The target is an O-methyltransferase from Neisseriales, possibly a single domain of it: MLTRELLARLQSLWQEGYQLDHATTLRHEKRLNITPDTGQLLYQLVRHQRGGDILEIGTSNGYSTLWMALALRDLPGRIVTLDVSPEKQVLAQQNLQAFAVQDRVQLECRDAEASGWPKPRTTART

The starting design is a minibinder of 84 residues: DHRFRIVVIPGAIDEWPDDEAKPLRKALRRNSKLFEKYLDSGDESDRRELGKELPELLKEIIALFKEIAEKNKFPVFAAFVNSD

Predicted complex (target, then binder):
Amino acid sequence: MLTRELLARLQSLWQEGYQLDHATTLRHEKRLNITPDTGQLLYQLVRHQRGGDILEIGTSNGYSTLWMALALRDLPGRIVTLDVSPEKQVLAQQNLQAFAVQDRVQLECRDAEASGWPKPRTTART
Amino acid sequence: DHRFRIVVIPGAIDEWPDDEAKPLRKALRRNSKLFEKYLDSGDESDRRELGKELPELLKEIIALFKEIAEKNKFPVFAAFVNSD
């Protein structure tokens, strides 16, 4: 269940990414996270469908991954999340471990198109 | 491949033109407010009523998302479950 403490920690992570994205002009440094209200939608969707296995294309620092992994804590299912950036995978793993949901997530560092999945947006927020 | 119940490409909605996505974004803001109210509720009666309202709003949001994405051929913010 989402607590106000978990929500505050998620908000802090989002704010950090937002500030980083406005401080750099280098796209590969950007987090391009979704908005918090989109994260809440993903949480509710996973709960509505009563879990299940999830594929995420575009991990970044794990912000959207966290919303879905927290929803799965008392439901069946795991997340496979893809990103081409090893640096982003390290950030994502650190964040997932901090929220104690790393056992629900399989991080894969690879190109989604080469794996037969739709390519993530290269210019859009994640 | 049908092994995944949900497939997500985060952030696709943010690329949508404002005039096309405005109803969806408004519904998302309403959903966020109701969800926070649900989490803050100490009264079981309020929690029960909000717990009925949130799934119905989620269905409306999913329907809006599908309509806008299909009309405009946008990349899938695909939260769709294989029914099989």
């Amino acid at each position: 269940m989402l607590t106000r403490e978990l929500l505050a920690r998620l908000q802090s992570l989002w704010q950090e990414g937002y500030q980083l994205d406005h401080a750099t002009t280098l796209r590969h440094e950007k987090r391009l996270n979704i908005t918090p209200d989109t994260g809440q939608l993903l949480y509710q969707l996973v709960r509505h469908q009563r879990g299940g296995d999830i594929l995420e294309i575009g991990t970044s620092n794990g912000y959207s991954t966290l919303w879905m992994a927290l929803a799965l804590r008392d439901l069946p299912g795991r997340i496979v999340t893809l990103d081409v950036s090893p640096e982003k995978q390290v950030l994502a793993q650190q964040n997932l471990q901090a929220f104690a949901v790393q056992d629900r997530v399989q991080l894969e560092c690879r190109d989604a198109e080469a794996s037969g999945w739709p390519k993530p947006r290269t210019t859009a927020r994640t | 491949d049908h092994r995944f119940r949900i497939v997500v490409i985060p952030g696709a909605i943010d690329e949508w033109p404002d005039d096309e996505a405005k109803p969806l974004r408004k519904a998302l803001r309403r959903n966020s407010k109701l969800f926070e109210k649900y989490l803050d509720s100490g009264d079981e009666s309020d929690r029960r009523e909000l717990g009925k309202e949130l799934p119905e709003l989620l269905k409306e949001i999913i329907a809006l998302f599908k309509e806008i994405a299909e009309k405009n051929k946008f990349p899938v913010f695909a939260a769709f479950v294989n029914s099989d």

The site has two main parts. One is a target strand around Ile54, Leu55 and Ile57, which pairs with the binder's first strand. The other is a helical face running from Asp37 to Gln49, which meets the binder's helices. Nothing here is measured: every structure and every effect on binding is a prediction.

Each candidate adds mutations to the best design so far, the incumbent. Mutations always name binder residues.

## Candidate 1: Phe4Tyr

We begin with Phe4Tyr, in a loop where the phenylalanine rests against the target's Asp53, Ile54, Leu55 and Val80. Relative to the incumbent, the predicted interaction is neither stronger nor weaker. Tyrosine keeps those neighbours, so the added hydroxyl seems tolerated. The starting design stays.

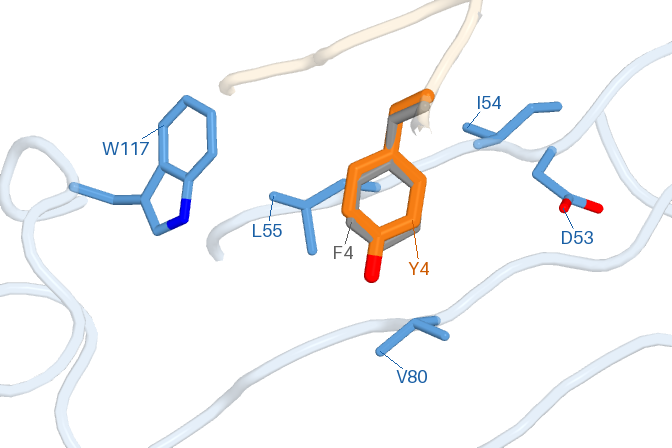
Phe4Tyr beside target Asp53, Ile54, Leu55, Val80 and Trp117, with the old side chain gray, the new one orange and target residues blue. Only one of the repeated predictions is pictured each time, with dashes for its possible hydrogen bonds; the description keeps to bonds found in a majority of the models.

## Candidate 2: Asp1Gln/Leu28Phe

In Asp1Gln/Leu28Phe, the terminal aspartate starts against target Trp117, and the leucine, in the binder's first helix, against target Leu41. The pair is predicted to hinder binding and is dropped. Gln1 finds no lasting partner, while Phe28 trades Leu41 for target Asp37 and Thr38. Losing a hydrophobic partner could be costly, but we cannot separate the two mutations.

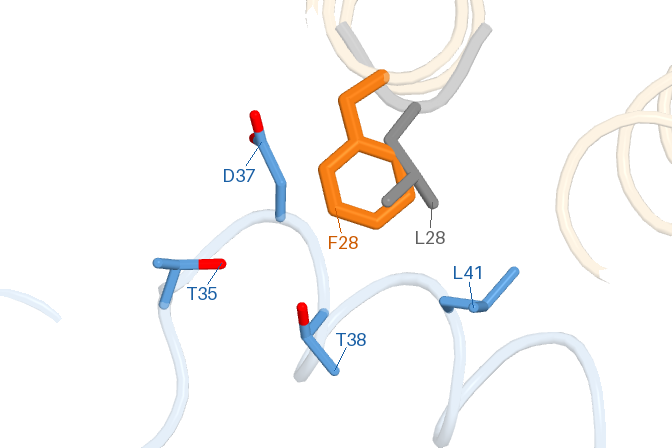
Leu28Phe with target Thr35, Asp37, Thr38 and Leu41.

## Candidate 3: Leu54Met

Leu54Met changes a residue in the binder's second helix that only grazes target Gln44. The modelled interface becomes neither stronger nor weaker. Methionine is just as peripheral, which probably explains the indifference, and we keep leucine.

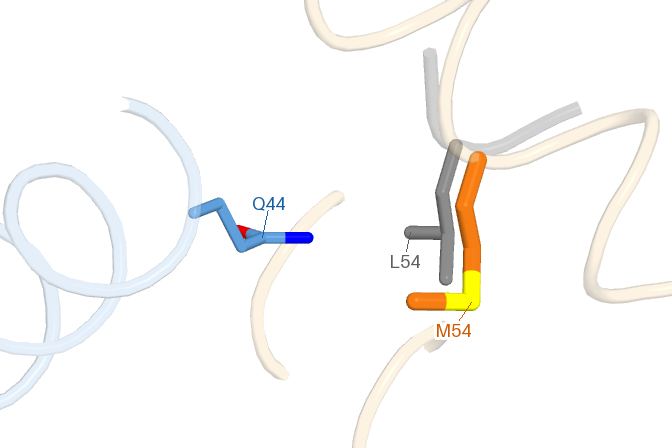
Leu54Met near target Gln44.

## Candidate 4: Phe4Tyr/Glu15Arg

Phe4Tyr/Glu15Arg revisits the ring on the target strand and reverses the charge of a loop glutamate that forms a salt bridge with target Arg121. The computed interaction is about as strong as the incumbent's, so neither mutation stays. Tyr4 holds the strand, though not Val80, and Arg15 merely brushes target Pro120 and Arg121. The salt bridge looks dispensable.

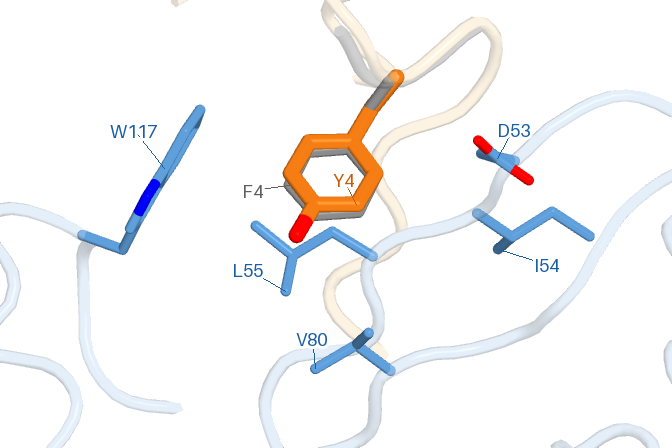
Phe4Tyr with target Asp53, Ile54, Leu55, Val80 and Trp117.

## Candidate 5: Arg5Lys

Arg5Lys sits just before the binder's first strand. The arginine hydrogen-bonds to the backbone of target Gln49, lies against Gly52 and pairs its own backbone with Asp53. For this binder, the mutation is predicted to be binding-neutral. Lysine, also long and positive, reproduces these contacts. The incumbent is unchanged.

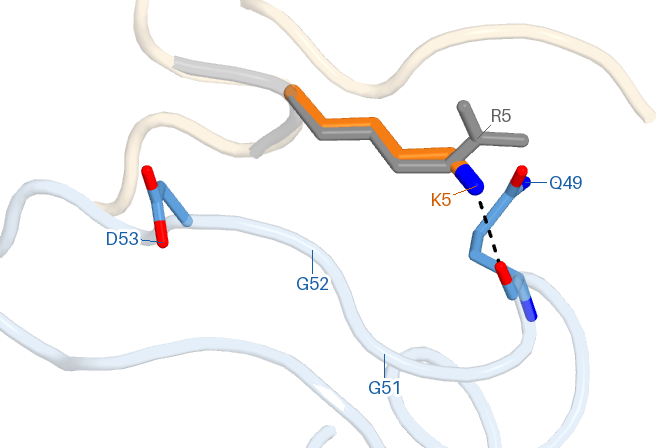
Arg5Lys with target Gln49, Gly51, Gly52 and Asp53.

## Candidate 6: Arg5Lys/Leu28Ile

Arg5Lys/Leu28Ile combines that swap beside target Gln49 with a change to the leucine on target Leu41. The modelled interface becomes much stronger, and this is our new incumbent.

Lys5 behaves as before. Ile28 keeps Leu41 and adds target Asp37. Nearby, binder Ser32 also meets Asp37, and binder Lys59 and Ile62 reach target His48 and Leu45, although binder Asn31 loses its hydrogen bond to target Gln44. Since Arg5Lys alone is neutral, the gain probably comes from isoleucine or from the pairing. Its branch close to the backbone may seat the helices more snugly.

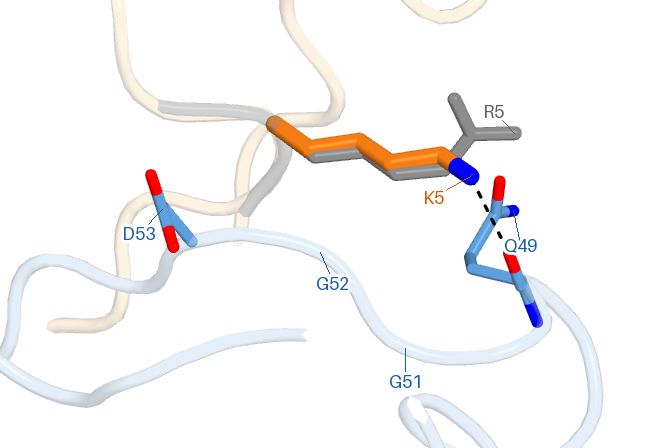
Arg5Lys beside target Gln49, Gly51, Gly52 and Asp53.

## Candidate 7: Pro10Met/Glu70Ala

Pro10Met/Glu70Ala replaces a loop proline lying on target Glu56 and Ser64, and a second-helix glutamate with no persistent target contact. The predicted interaction is weaker than the incumbent's, and both are discarded. Met10 touches target Glu56 and Gly58 and makes backbone hydrogen bonds with Ile57 and Arg121, while binder Phe80 leaves target Gln49. Proline's rigidity may matter, though Glu70Ala could also contribute.

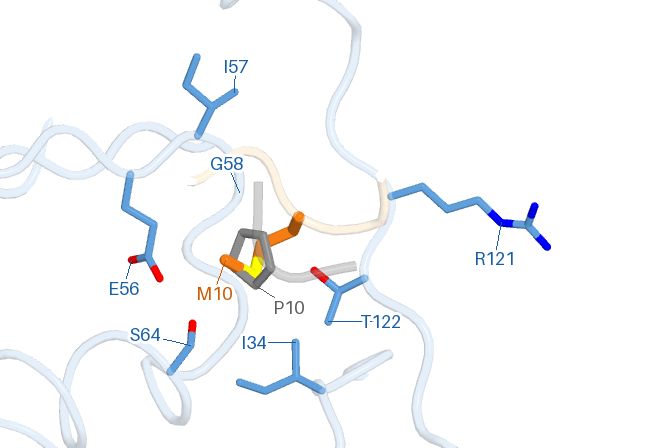
Pro10Met among target Ile34, Glu56, Ile57, Gly58, Ser64, Arg121 and Thr122.

## Candidate 8: Pro10Arg

Pro10Arg changes only that proline on target Glu56 and Ser64. It is expected to hinder binding, so proline stays. Arginine hydrogen-bonds to the backbone of target Leu32 and Gly58, and its own backbone pairs with Ile57 and Arg121. Yet binder Lys59, Ile62 and Phe80 all lose their contacts with the target helix. Both replacements suggest that proline holds a geometry worth more than extra hydrogen bonds.

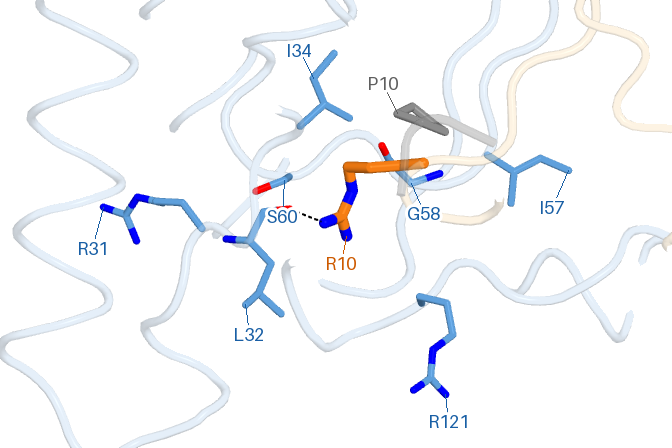
Pro10Arg among target Arg31, Leu32, Ile34, Ile57, Gly58, Ser60 and Arg121.

## Candidate 9: Arg3His

Arg3His alters a loop residue that only skims target Asp53. The modelled interface holds its strength. Histidine is equally detached, so this side chain probably contributes little, and the mutation is not retained.

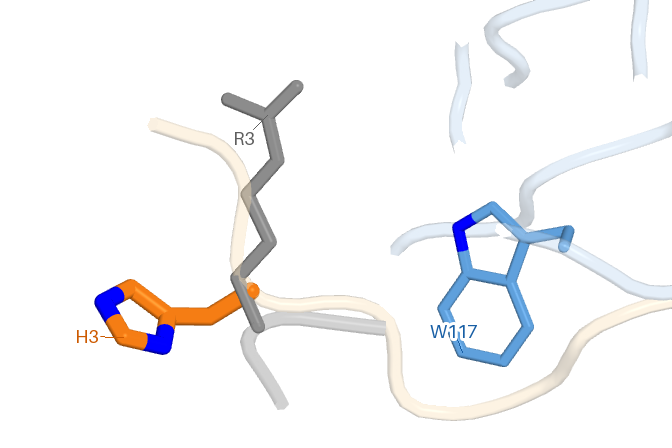
Arg3His with target Trp117.

## Candidate 10: Ile6Lys

Ile6Lys is in the binder's first strand. The isoleucine nestles against target Val46, Gln49 and Ile54, with its backbone bonded to Asp53 and Leu55. The mutation makes the predicted interaction much weaker and is rejected. Lysine loses Val46 and the backbone bond to Asp53, and neighbouring binder Lys5 lets go of target Gln49 and Gly52. A charge in this largely hydrophobic spot probably pries that end of the strand away.

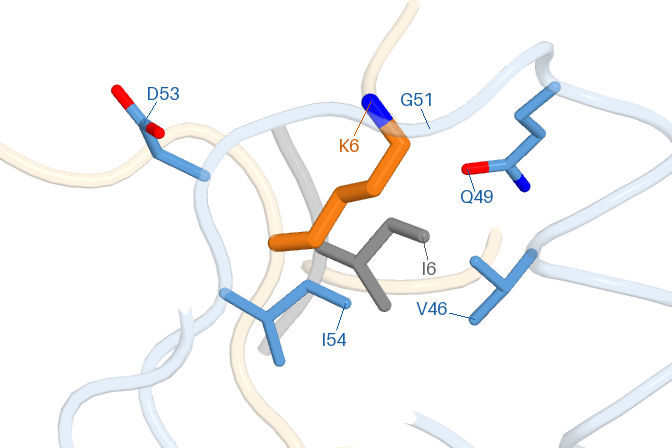
Ile6Lys with target Val46, Gln49, Gly51, Asp53 and Ile54.

## Candidate 11: Ile6Phe

Ile6Phe puts a ring in the same place, between target Val46, Gln49 and Ile54. It is computed to be binding-neutral, and isoleucine remains. Phenylalanine preserves the packing and backbone pairing and also reaches target Leu45. The spot seems to need hydrophobic character without rewarding extra bulk.

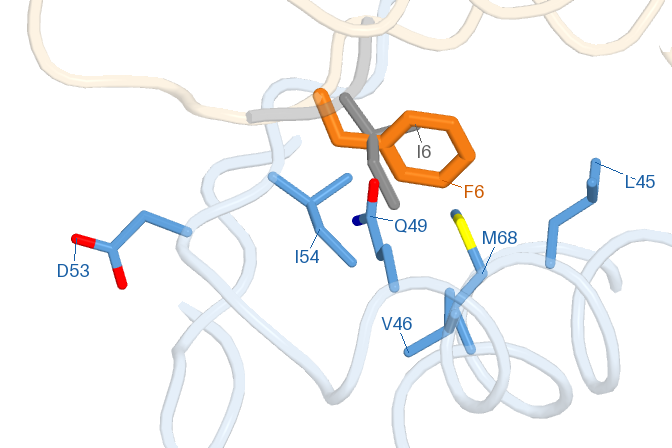
Ile6Phe with target Leu45, Val46, Gln49, Asp53, Ile54 and Met68.

## Candidate 12: Asp40Ser

Asp40Ser removes a first-helix charge that forms a salt bridge with target Arg4. The predicted interface is about as strong as before, and the incumbent stands. Serine hardly reaches Arg4. Perhaps water competes well for these charges, or a new hydrogen bond from binder Glu36 to target Gln40 compensates.

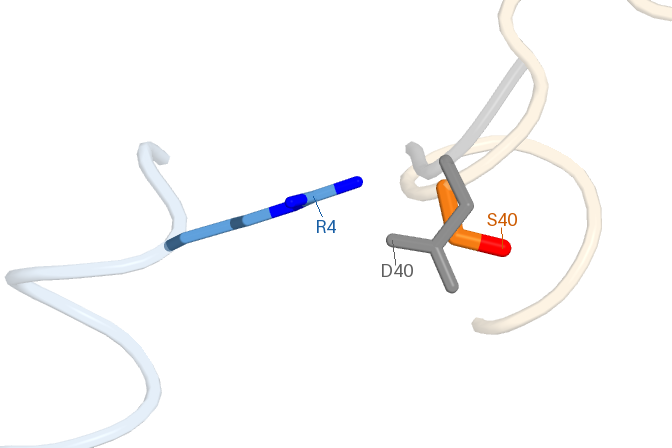
Asp40Ser near target Arg4.

## Candidate 13: Asp40Ala

Asp40Ala replaces the same partner of target Arg4 with a methyl side chain. The computed interaction is neither stronger nor weaker, so we keep aspartate. Alanine makes no lasting contact, and the Glu36 hydrogen bond appears again. This salt bridge, too, looks optional.

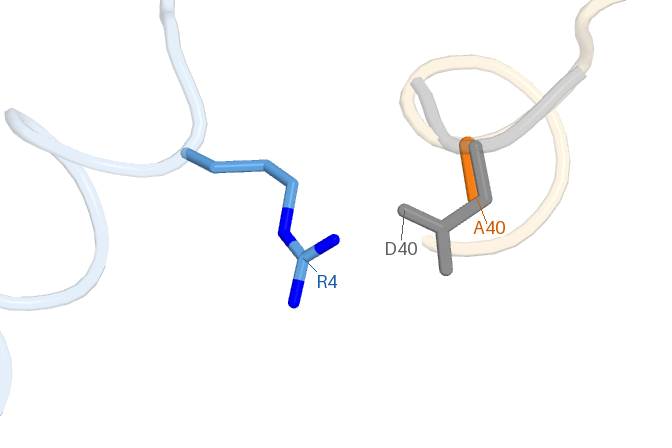
Asp40Ala near target Arg4.

## Candidate 14: Phe4Leu/Leu54Ile

In the incumbent, the phenylalanine changed by Phe4Leu/Leu54Ile touches target Asp53, Ile54, Leu55, Val80 and Trp117, while the leucine grazes target Gln44. The pair is predicted to hinder binding severely and is dropped.

Leu4 retains only target Ile54. Binder Lys5 loses its hydrogen bond to target Gln49, and binder Val7 comes off target Leu55. Binder Ile54 stays peripheral. Because tyrosine is tolerated at position 4, losing the broad ring is the likelier cause, but neither mutation is tested alone.

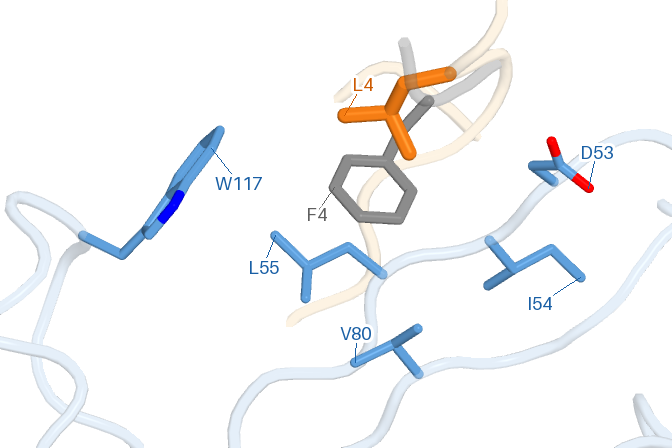
Phe4Leu with target Asp53, Ile54, Leu55, Val80 and Trp117.

## Candidate 15: Ala79Met

Ala79Met lengthens a residue in the binder's second strand that has no regular target partner. The modelled interface is essentially unchanged in strength. Methionine just brushes target Trp117, probably too lightly to matter, and is not kept.

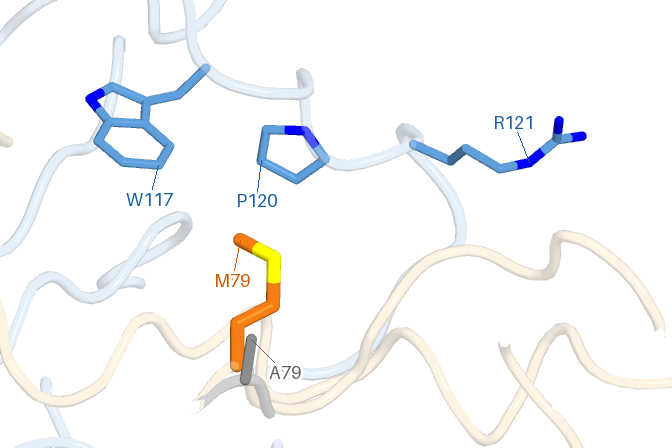
Ala79Met with target Trp117, Pro120 and Arg121.

## Candidate 16: Val76Phe

Val76Phe enlarges a loop residue that also lacks a lasting target contact. It makes the predicted interaction stronger and becomes the incumbent. The ring settles against target Pro118. Aromatic faces pack well on proline, so phenylalanine probably covers a surface that valine cannot reach.

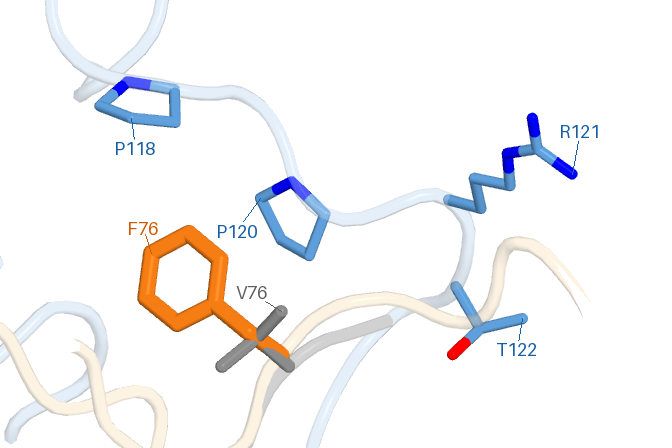
Val76Phe with target Pro118, Pro120, Arg121 and Thr122.

The best design overall therefore carries Arg5Lys/Leu28Ile/Val76Phe. Its interface is confidently modelled, and it is predicted to bind much more strongly than the starting design.

Its sequence is: DHRFKIVVIPGAIDEWPDDEAKPLRKAIRRNSKLFEKYLDSGDESDRRELGKELPELLKEIIALFKEIAEKNKFPFFAAFVNSD

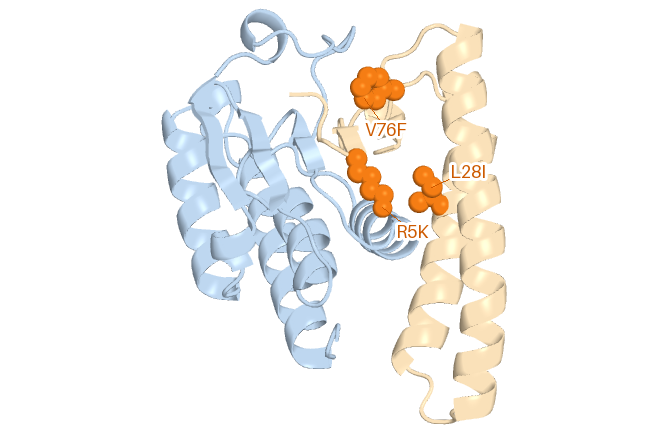
The final complex, with the target pale blue, the binder pale orange and side chains that differ from the start as orange spheres.

So what does this target want? Along its strand, the predictions favor backbone pairing from binder residues 5, 6 and 8, supported by an aromatic ring at position 4, a hydrophobic side chain at 6 and proline at 10. Arginine and lysine both serve at 5.

On the helical face, they favor the design with isoleucine at 28, touching target Asp37 and Leu41. Binder Phe35, Leu58, Ile61, Ile62, Phe77 and Phe80 supply further hydrophobic packing there, though they are never varied. At position 76, the predictions favor phenylalanine against target Pro118.

They argue against a charge at 6, against replacing proline at 10 and, less certainly, against leucine at 4 or phenylalanine at 28. The starting salt bridges at 15 and 40 appear expendable, so the modelled binding seems to rest chiefly on a well-paired strand and close hydrophobic fit.